Interviewer: The target is Immunity protein 49 from Gammaproteobacteria: MTNSVRDIFGRAGEVFPPIVQDLLAGSYDRNYQFLSLENFRSLSEVESNYVYWIEILYRSHWAATSSLIRYEKWYELCHHSSIVKPNYLAFCSGLRGLLECTTDTYHALGSVPLTIAETARYIEDALLRRPTLKRGVSQELEDSLIHFSYARKLSKHEDAPKSHEAKTASYYIEQLDSPERPLKKLYAELCQVVHPAHQSTSWLVEFEDQNYTIQNPDDLNYILKLCSKYKDPIEYIQMCSVNISMFIFKVINMLSCPKLHNPSAEKYDMSNSQLHKKIEAAIRRQIP

The starting minibinder is: MSEKEIEEILKKINFSEFSFEELEKIFREAVKKYGLNEEDLKKLVKAFVKTVKKKMPFSKNYAYTLLALILKKLGFEELEEVVYELAEENN

Backbone model:
């Protein structure tokens, strides 16, 4: 075997899997209690505010953790089907799953870290049980977390926000597509290989000297050609999967919430990131 | 009270940012402006709960609790339990 993680996944394939393991280990308390209405109605004004915001943070931490687990599962399939036992169909299926889950996560959760940071005054006041003249509710944050956890087809008579509606995979992929990172082309090629259509079998056929031959092709060679062609989008999607969760953990770490603190997220210096700079600036404005 | 009047009152409520004082003011002014009795307020409460159930699944318990406290402060203690009865109704 003359394949390597770098040839398949790029430098991102060396960097991000250990980071995912660290972040998941740092997400050590994954038990979330949500109060019933009966228990909630007995709370004081201050306690109801605390419970509201802590439950929102629970859902954010839940989303970051489950997104990384989902990423890890799809990455494991891609890794096994390329590095351990090459299987072009399994690899394309795994990479398609990784693309779909990452672009879905980016759409649903991409704004969550900055929205938490921009709402941090209300959150911190609630966590510290401060009396307040105004209580915030971030509808944007709720809608994002509902979409990630509960997206569904809406009935035509249902009066729920459109942000709760599941979109197609093509919609999510198009939002991240660019000439530098041709995700749409990659996705289309993966679909042609994976879907049972004529192209799912045409890669098995060779034509030479008026003869058609069905053969067991060199799976690794097809995987390497695909990865060479789409190096930039493959590296990009790995970064996107991890960074959204990383920033959710980092922003939660900036709040007075020791239960949800992820010490692993503090190991990784993201200070050169524009998003990180925006998060820190928002925190400074909200929690002086 | 009419459904149009109910809709006008509910439109004043900022469902993205609740304050006890602001929500109390809206309800107190509505009671004064329209001369609302207990039965009128029950209709308004039902509409508020219905809106919250549909649009604010994570915020709903918070919204119910604030409304119940406001109704008690306005002198309509009997309506507190009505808020929770309506909240527990299926759909």
């Amino acid at each position: 075997m003359t394949n390597s993680v770098r040839d398949i996944f790029g430098r991102a394939g060396e960097v991000f899997p250990p980071i995912v393991q660290d972040l998941l280990a740092g997400s050590y308390d994954r038990n979330y209690q949500f109060l019933s209405l009966e228990n909630f109605r007995s709370l004081s004004e201050v306690e109801s505010n605390y419970v509201y915001w802590i439950e929102i943070l629970y859902r954010s931490h839940w989303a970051a953790t489950s997104s990384l687990i989902r990423y890890e599962k799809w990455y494991e399939l891609c890794h096994h089907s390329s590095i351990v036992k090459p299987n072009y169909l399994a690899f394309c299926s795994g990479l398609r799953g990784l693309l779909e889950c990452t672009t879905d996560t980016y759409h649903a959760l991409g704004s969550v870290p900055l929205t938490i940071a921009e709402t941090a005054r209300y959150i911190e006041d609630a966590l510290l049980r401060r009396p307040t003249l105004k209580r915030g509710v971030s509808q944007e944050l709720e809608d994002s977390l509902i979409h990630f956890s509960y997206a569904r087809k809406l009935s035509k008579h249902e009066d729920a926000p459109k942000s709760h509606e599941a979109k197609t995979a093509s919609y999510y992929i198009e939002q991240l597509d660019s000439p530098e990172r041709p995700l749409k082309k990659l996705y289309a090629e993966l679909c042609q290989v994976v879907h049972p259509a004529h192209q799912s079998t045409s890669w098995l056929v060779e034509f030479e000297d008026q003869n058609y031959t069905i053969q067991n092709p060199d799976d690794l060679n097809y995987i390497l050609k695909l990865c060479s062609k789409y190096k930039d989008p493959i590296e990009y999607i790995q970064m996107c999967s991890v960074n959204i969760s990383m920033f959710i953990f980092k922003v939660i770490n900036m709040l007075s919430c020791p239960k949800l603190h992820n010490p692993s997220a503090e190991k990784y210096d993201m200070s050169n990131s524009q998003l990180h700079k925006k998060i820190e600036a928002a925190i400074r404005r909200q929690i002086p | 009270m009419s459904e149009k009047e109910i809709e006008e009152i509910l439109k004043k409520i900022n469902f993205s940012e609740f304050s006890f004082e602001e929500l109390e003011k809206i309800f107190r002014e509505a009671v004064k402006k329209y001369g609302l009795n207990e039965e009128d307020l029950k209709k308004l409460v039902k509409a508020f709960v219905k809106t919250v159930k549909k649009k604010m699944p994570f915020s709903k318990n918070y919204a119910y609790t604030l409304l119940a406290l406001i109704l008690k402060k306005l002198g309509f203690e009997e309506l507190e339990e009505v808020v929770y009865e309506l909240a527990e109704e299926n759909n």

Where do they meet?

Designer: On target helices bearing Leu37, Tyr52 and Ile146, and along the target loop from Thr132 to Ser138. All structures and binding changes here are computed, not measured. Each trial is compared with the parent, the best design so far.

Interviewer: Binder Tyr62, in helix 4, touches target Phe40, Ser48, Asn49, Tyr52 and Val137 and hydrogen-bonds to Arg135. With Tyr62→Asp, is predicted binding up, down or flat?

Designer: Down, with no reliable pose. Aspartate is probably too small and charged to replace the ring.

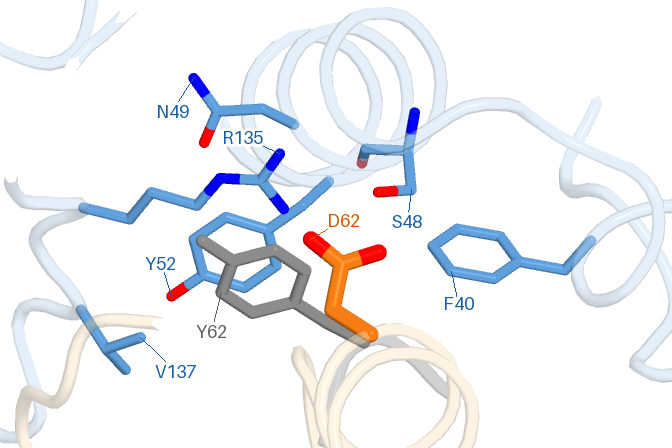
Tyr62→Asp overlaid on the parent's pose near target Phe40 and Tyr52, with the old side chain gray, the new orange and target residues blue. In every panel, a dashed line is a polar contact in that particular model; a bond that most other predictions lack is treated as absent in the text.

Interviewer: Does the longer Tyr62→Glu make a better or worse binder?

Designer: Worse, in the prediction, and again the pose is uncertain. Extra reach apparently cannot replace the ring.

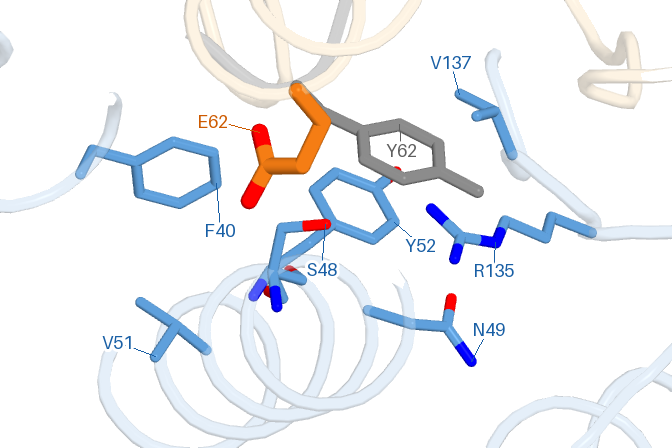
Tyr62→Glu overlaid on the parent's pose near target Tyr52 and Val137.

Interviewer: How does binding shift with the neutral Tyr62→Asn?

Designer: It is predicted to shift downward, without a dependable pose. Charge alone seems not to explain these losses.

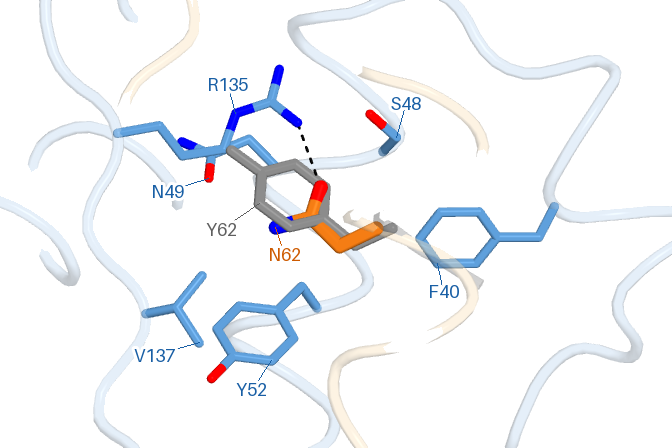
Tyr62→Asn with target Asn49 and Tyr52.

Interviewer: Binder loop residue Phe58 lies against target Ile56, Arg59, Glu142, Leu145, Ile146 and Tyr150. What happens with Phe58→Gln + Tyr62→Glu?

Designer: Predicted binding deteriorates, and no pose is convincing. Tyr62→Glu already loses alone, so the glutamine's effect is unknown.

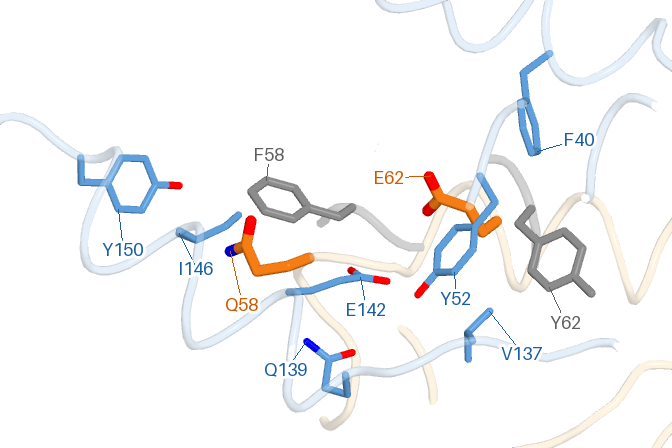
Phe58→Gln + Tyr62→Glu with target Tyr52 and Ile146.

Interviewer: Binder Glu22, in helix 2, forms a salt bridge with target Lys134. Would Glu22→Asp be a step backward?

Designer: More like standing still, by the prediction. The shorter acid holds no steady contact, so the bridge may be dispensable, though small gains elsewhere could compensate. The parent stays.

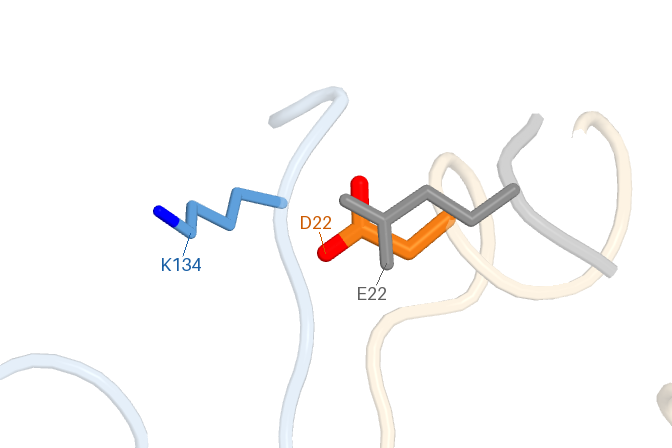
Glu22→Asp with target Lys134.

Interviewer: Binder Tyr84, in helix 5, rests on target Leu37 and Arg41. Is binding preserved with Tyr84→Arg?

Designer: No, it is computed to fall, with no trustworthy pose. Arginine plausibly covers Leu37 poorly and repels Arg41.

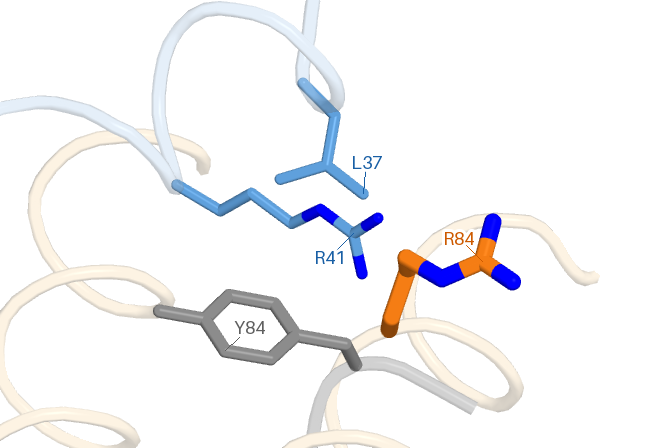
Tyr84→Arg with target Leu37 and Arg41.

Interviewer: In a binder loop, Glu17 hydrogen-bonds to target Tyr122 and pairs with Lys134, while Phe18 grazes Arg135 and Gly136. Up, down or flat for Glu17→Arg + Phe18→Leu?

Designer: Far up in the prediction, making this the parent. Arg17 lies against target Arg135 despite their like charges. Leu18 touches Val137 and forms backbone hydrogen bonds with Gly136 and Val137, while binder Tyr62 leaves Phe40. Closer pairing of the loops may explain the gain, but neither edit can be credited alone.

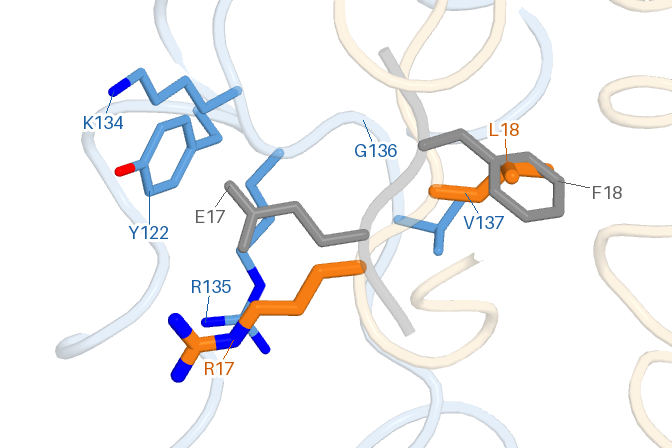
Glu17→Arg + Phe18→Leu with target Arg135, Gly136 and Val137.

Interviewer: Binder Phe20, in helix 2, leans on target Glu45. Is Phe20→Asn better or worse?

Designer: Worse, as modelled. Asn20 hydrogen-bonds to the backbone of target Leu133 and Arg135, but binder Ser16 and Arg17 lose contacts. The ring may help position their loop.

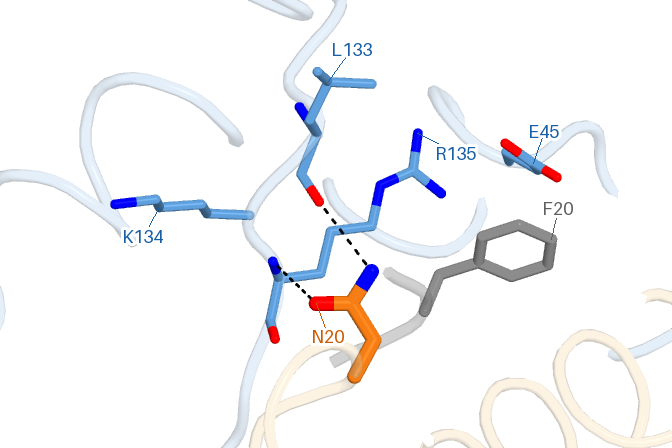
Phe20→Asn with target Glu45, Leu133 and Arg135.

Interviewer: Binder Tyr62 now touches target Ser48, Tyr52, Gly136 and Val137 and hydrogen-bonds to Asn49. How does Tyr62→Arg shift binding?

Designer: Downward, by the prediction. Arginine hydrogen-bonds to Ser48 and Asn49 and touches Phe40, Tyr52 and Val137, yet binder Ser16, Ser19 and Phe20 lose contacts. As with the other replacements, the missing ring likely matters.

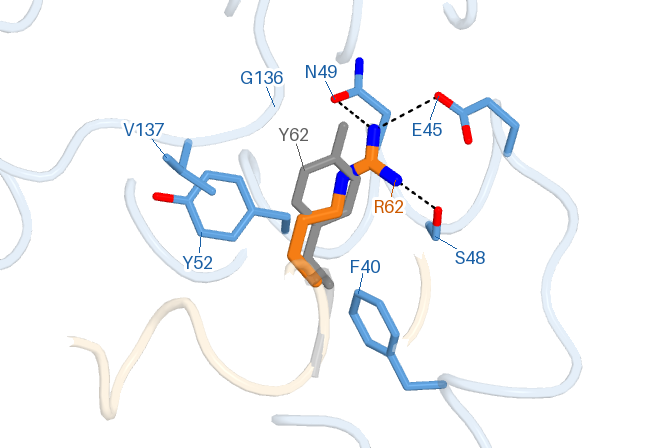
Tyr62→Arg with target Ser48, Asn49 and Tyr52.

Interviewer: Binder loop residue Pro57 contacts target Ile146 and His164. What happens with Pro57→Arg?

Designer: Predicted binding improves greatly, and this becomes the parent. Arg57 still touches Ile146, and binder Phe58 gains a backbone hydrogen bond to Glu142 while leaving Tyr150. Removing proline's constraint may let the loop settle differently.

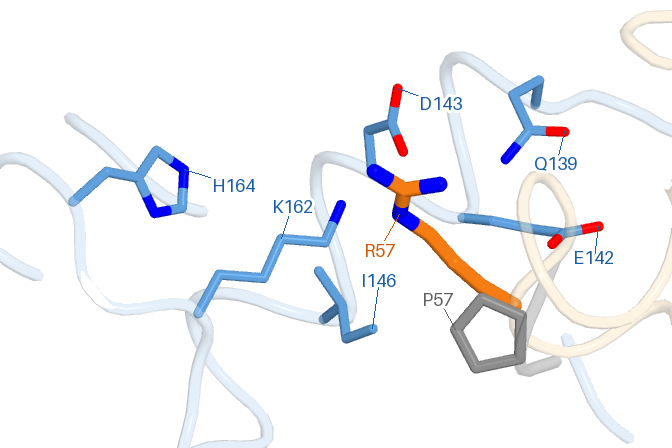
Pro57→Arg with target Glu142, Ile146 and His164.

Interviewer: Binder loop residue Ser16 sits against target Gln139, bonded backbone to backbone. Would Ser16→Arg be a step backward?

Designer: Yes, a large predicted one. Arginine keeps those contacts and adds a salt bridge to Asp143, while binder Glu21 loses target Leu133. The contacts don't explain so big a drop.

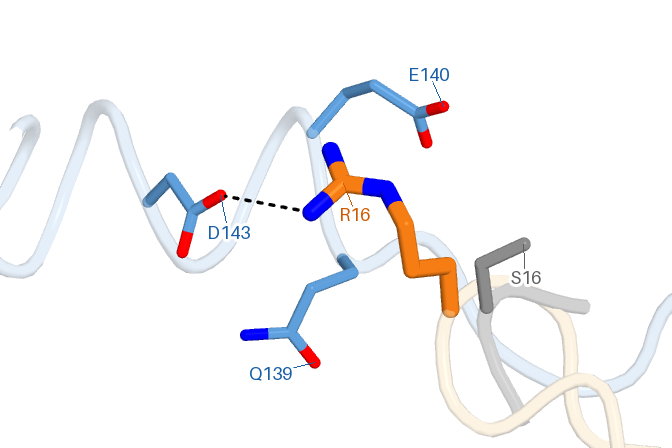
Ser16→Arg with target Gln139 and Asp143.

Interviewer: Binder Glu21, early in helix 2, touches target Leu133. Is binding preserved with Glu21→Pro?

Designer: Preserved and improved, the prediction says, so this is the new parent. Proline contacts both Thr132 and Leu133. Its nonpolar ring probably suits the leucine, and proline often fits a helix's first turn.

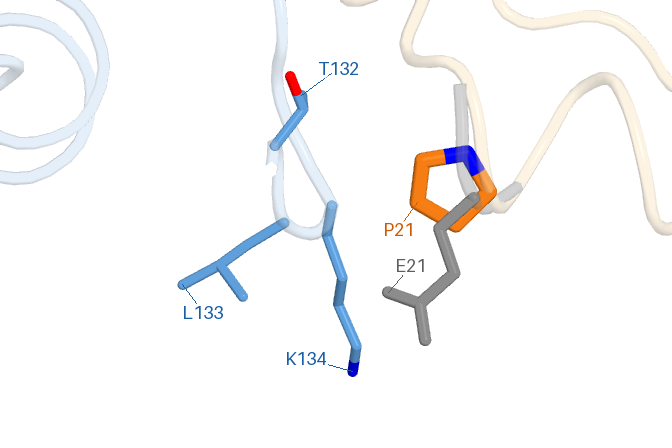
Glu21→Pro with target Thr132 and Leu133.

Interviewer: Binder Ala87, in helix 5, only brushes target Leu37. Up, down or flat for Ala87→Asp?

Designer: Predicted binding is far down. Aspartate hardly touches Leu37 either, so contacts reveal little. A charge may be costly beside that leucine or within the binder's fold.

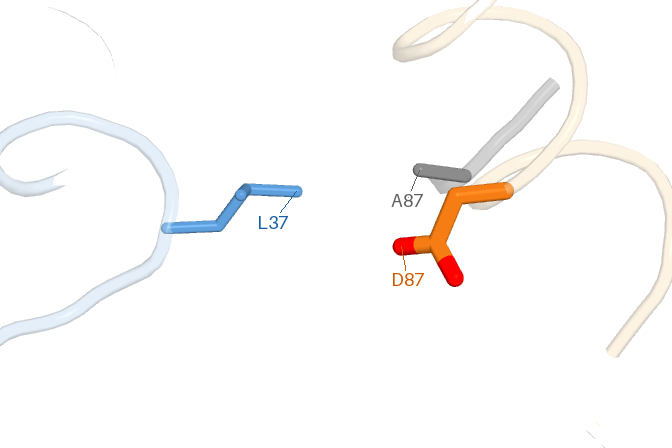
Ala87→Asp with target Leu37.

Interviewer: Binder Phe58 contacts target Ile56, Arg59, Leu145 and Ile146, as well as Glu142, which its backbone hydrogen-bonds to. Better or worse with Phe58→Ile?

Designer: Much worse, as computed. Isoleucine loses Leu145 and the hydrogen bond. Being hydrophobic seems insufficient without the ring's reach and shape.

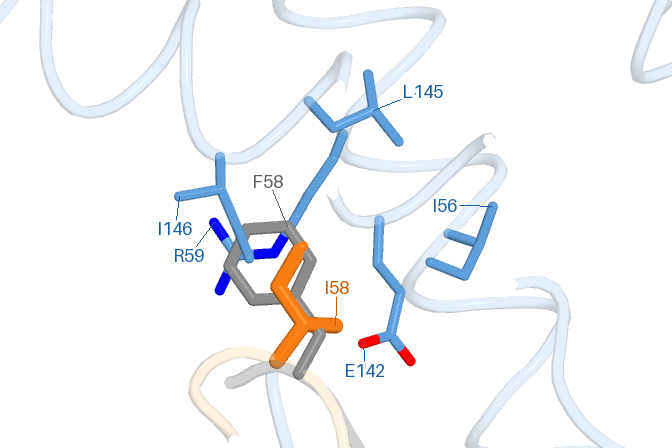
Phe58→Ile with target Ile56, Leu145 and Ile146.

Interviewer: Binder Leu66, in helix 4, skims target Glu45 and Ser48. How does Leu66→Phe shift binding?

Designer: Sharply downward, in the prediction. The ring only grazes those residues and Asn49, while binder Ser19, Pro21 and Leu69 lose contacts. Its bulk may displace its neighbours.

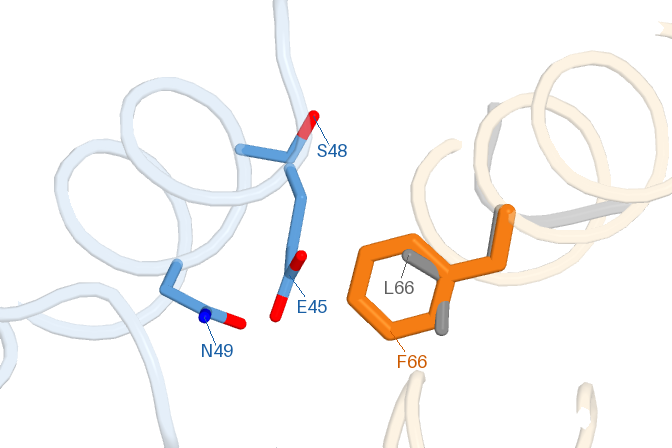
Leu66→Phe with target Glu45, Ser48 and Asn49.

Interviewer: Back at binder Phe58, among target Ile56, Leu145 and Ile146, what happens with Phe58→Arg?

Designer: Predicted binding deteriorates greatly. Arginine keeps the backbone bond to Glu142 but loses those hydrophobic partners and brings its charge near target Arg59. Like isoleucine, it apparently cannot fill the ring's place.

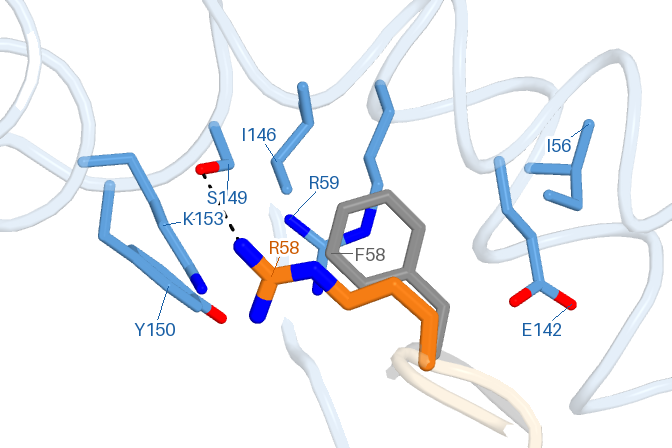
Phe58→Arg with target Ile56, Arg59 and Ile146.

Interviewer: Which design is best overall?

Designer: The one carrying Glu17→Arg + Phe18→Leu + Glu21→Pro + Pro57→Arg, predicted to bind far better than the start, with a confidently modelled interface: MSEKEIEEILKKINFSRLSFPELEKIFREAVKKYGLNEEDLKKLVKAFVKTVKKKMRFSKNYAYTLLALILKKLGFEELEEVVYELAEENN

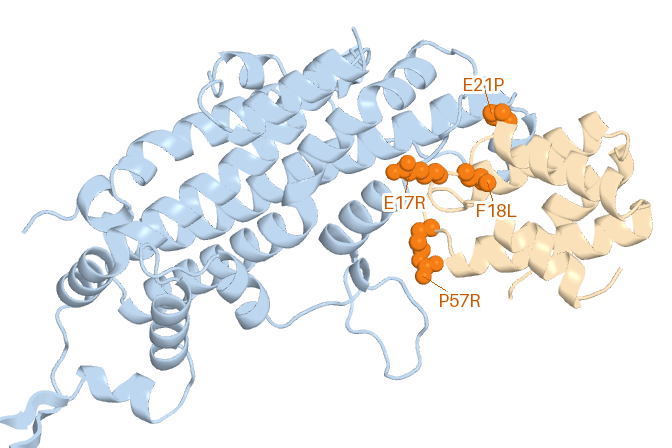
The final complex, target pale blue and binder pale orange, with changed side chains as orange spheres.

Interviewer: What does this target want from a binder?

Designer: The predictions favor aromatic anchors: binder Phe58 against target Ile56, Leu145 and Ile146, Tyr62 against Asn49 and Tyr52, Tyr84 against Leu37 and Arg41, and Phe20 against Glu45. They also favor backbone pairing with target Gly136, Val137 and Gln139, using binder Ser16 and the Arg17 and Leu18 combination. Proline suits binder position 21 beside target Leu133, while arginine does better than proline at 57.

They disfavor polar or charged replacements for the anchors, isoleucine at 58, arginine at 16, more bulk at 66 and an acid at 87. An added hydrogen bond or salt bridge does not by itself promise better predicted binding.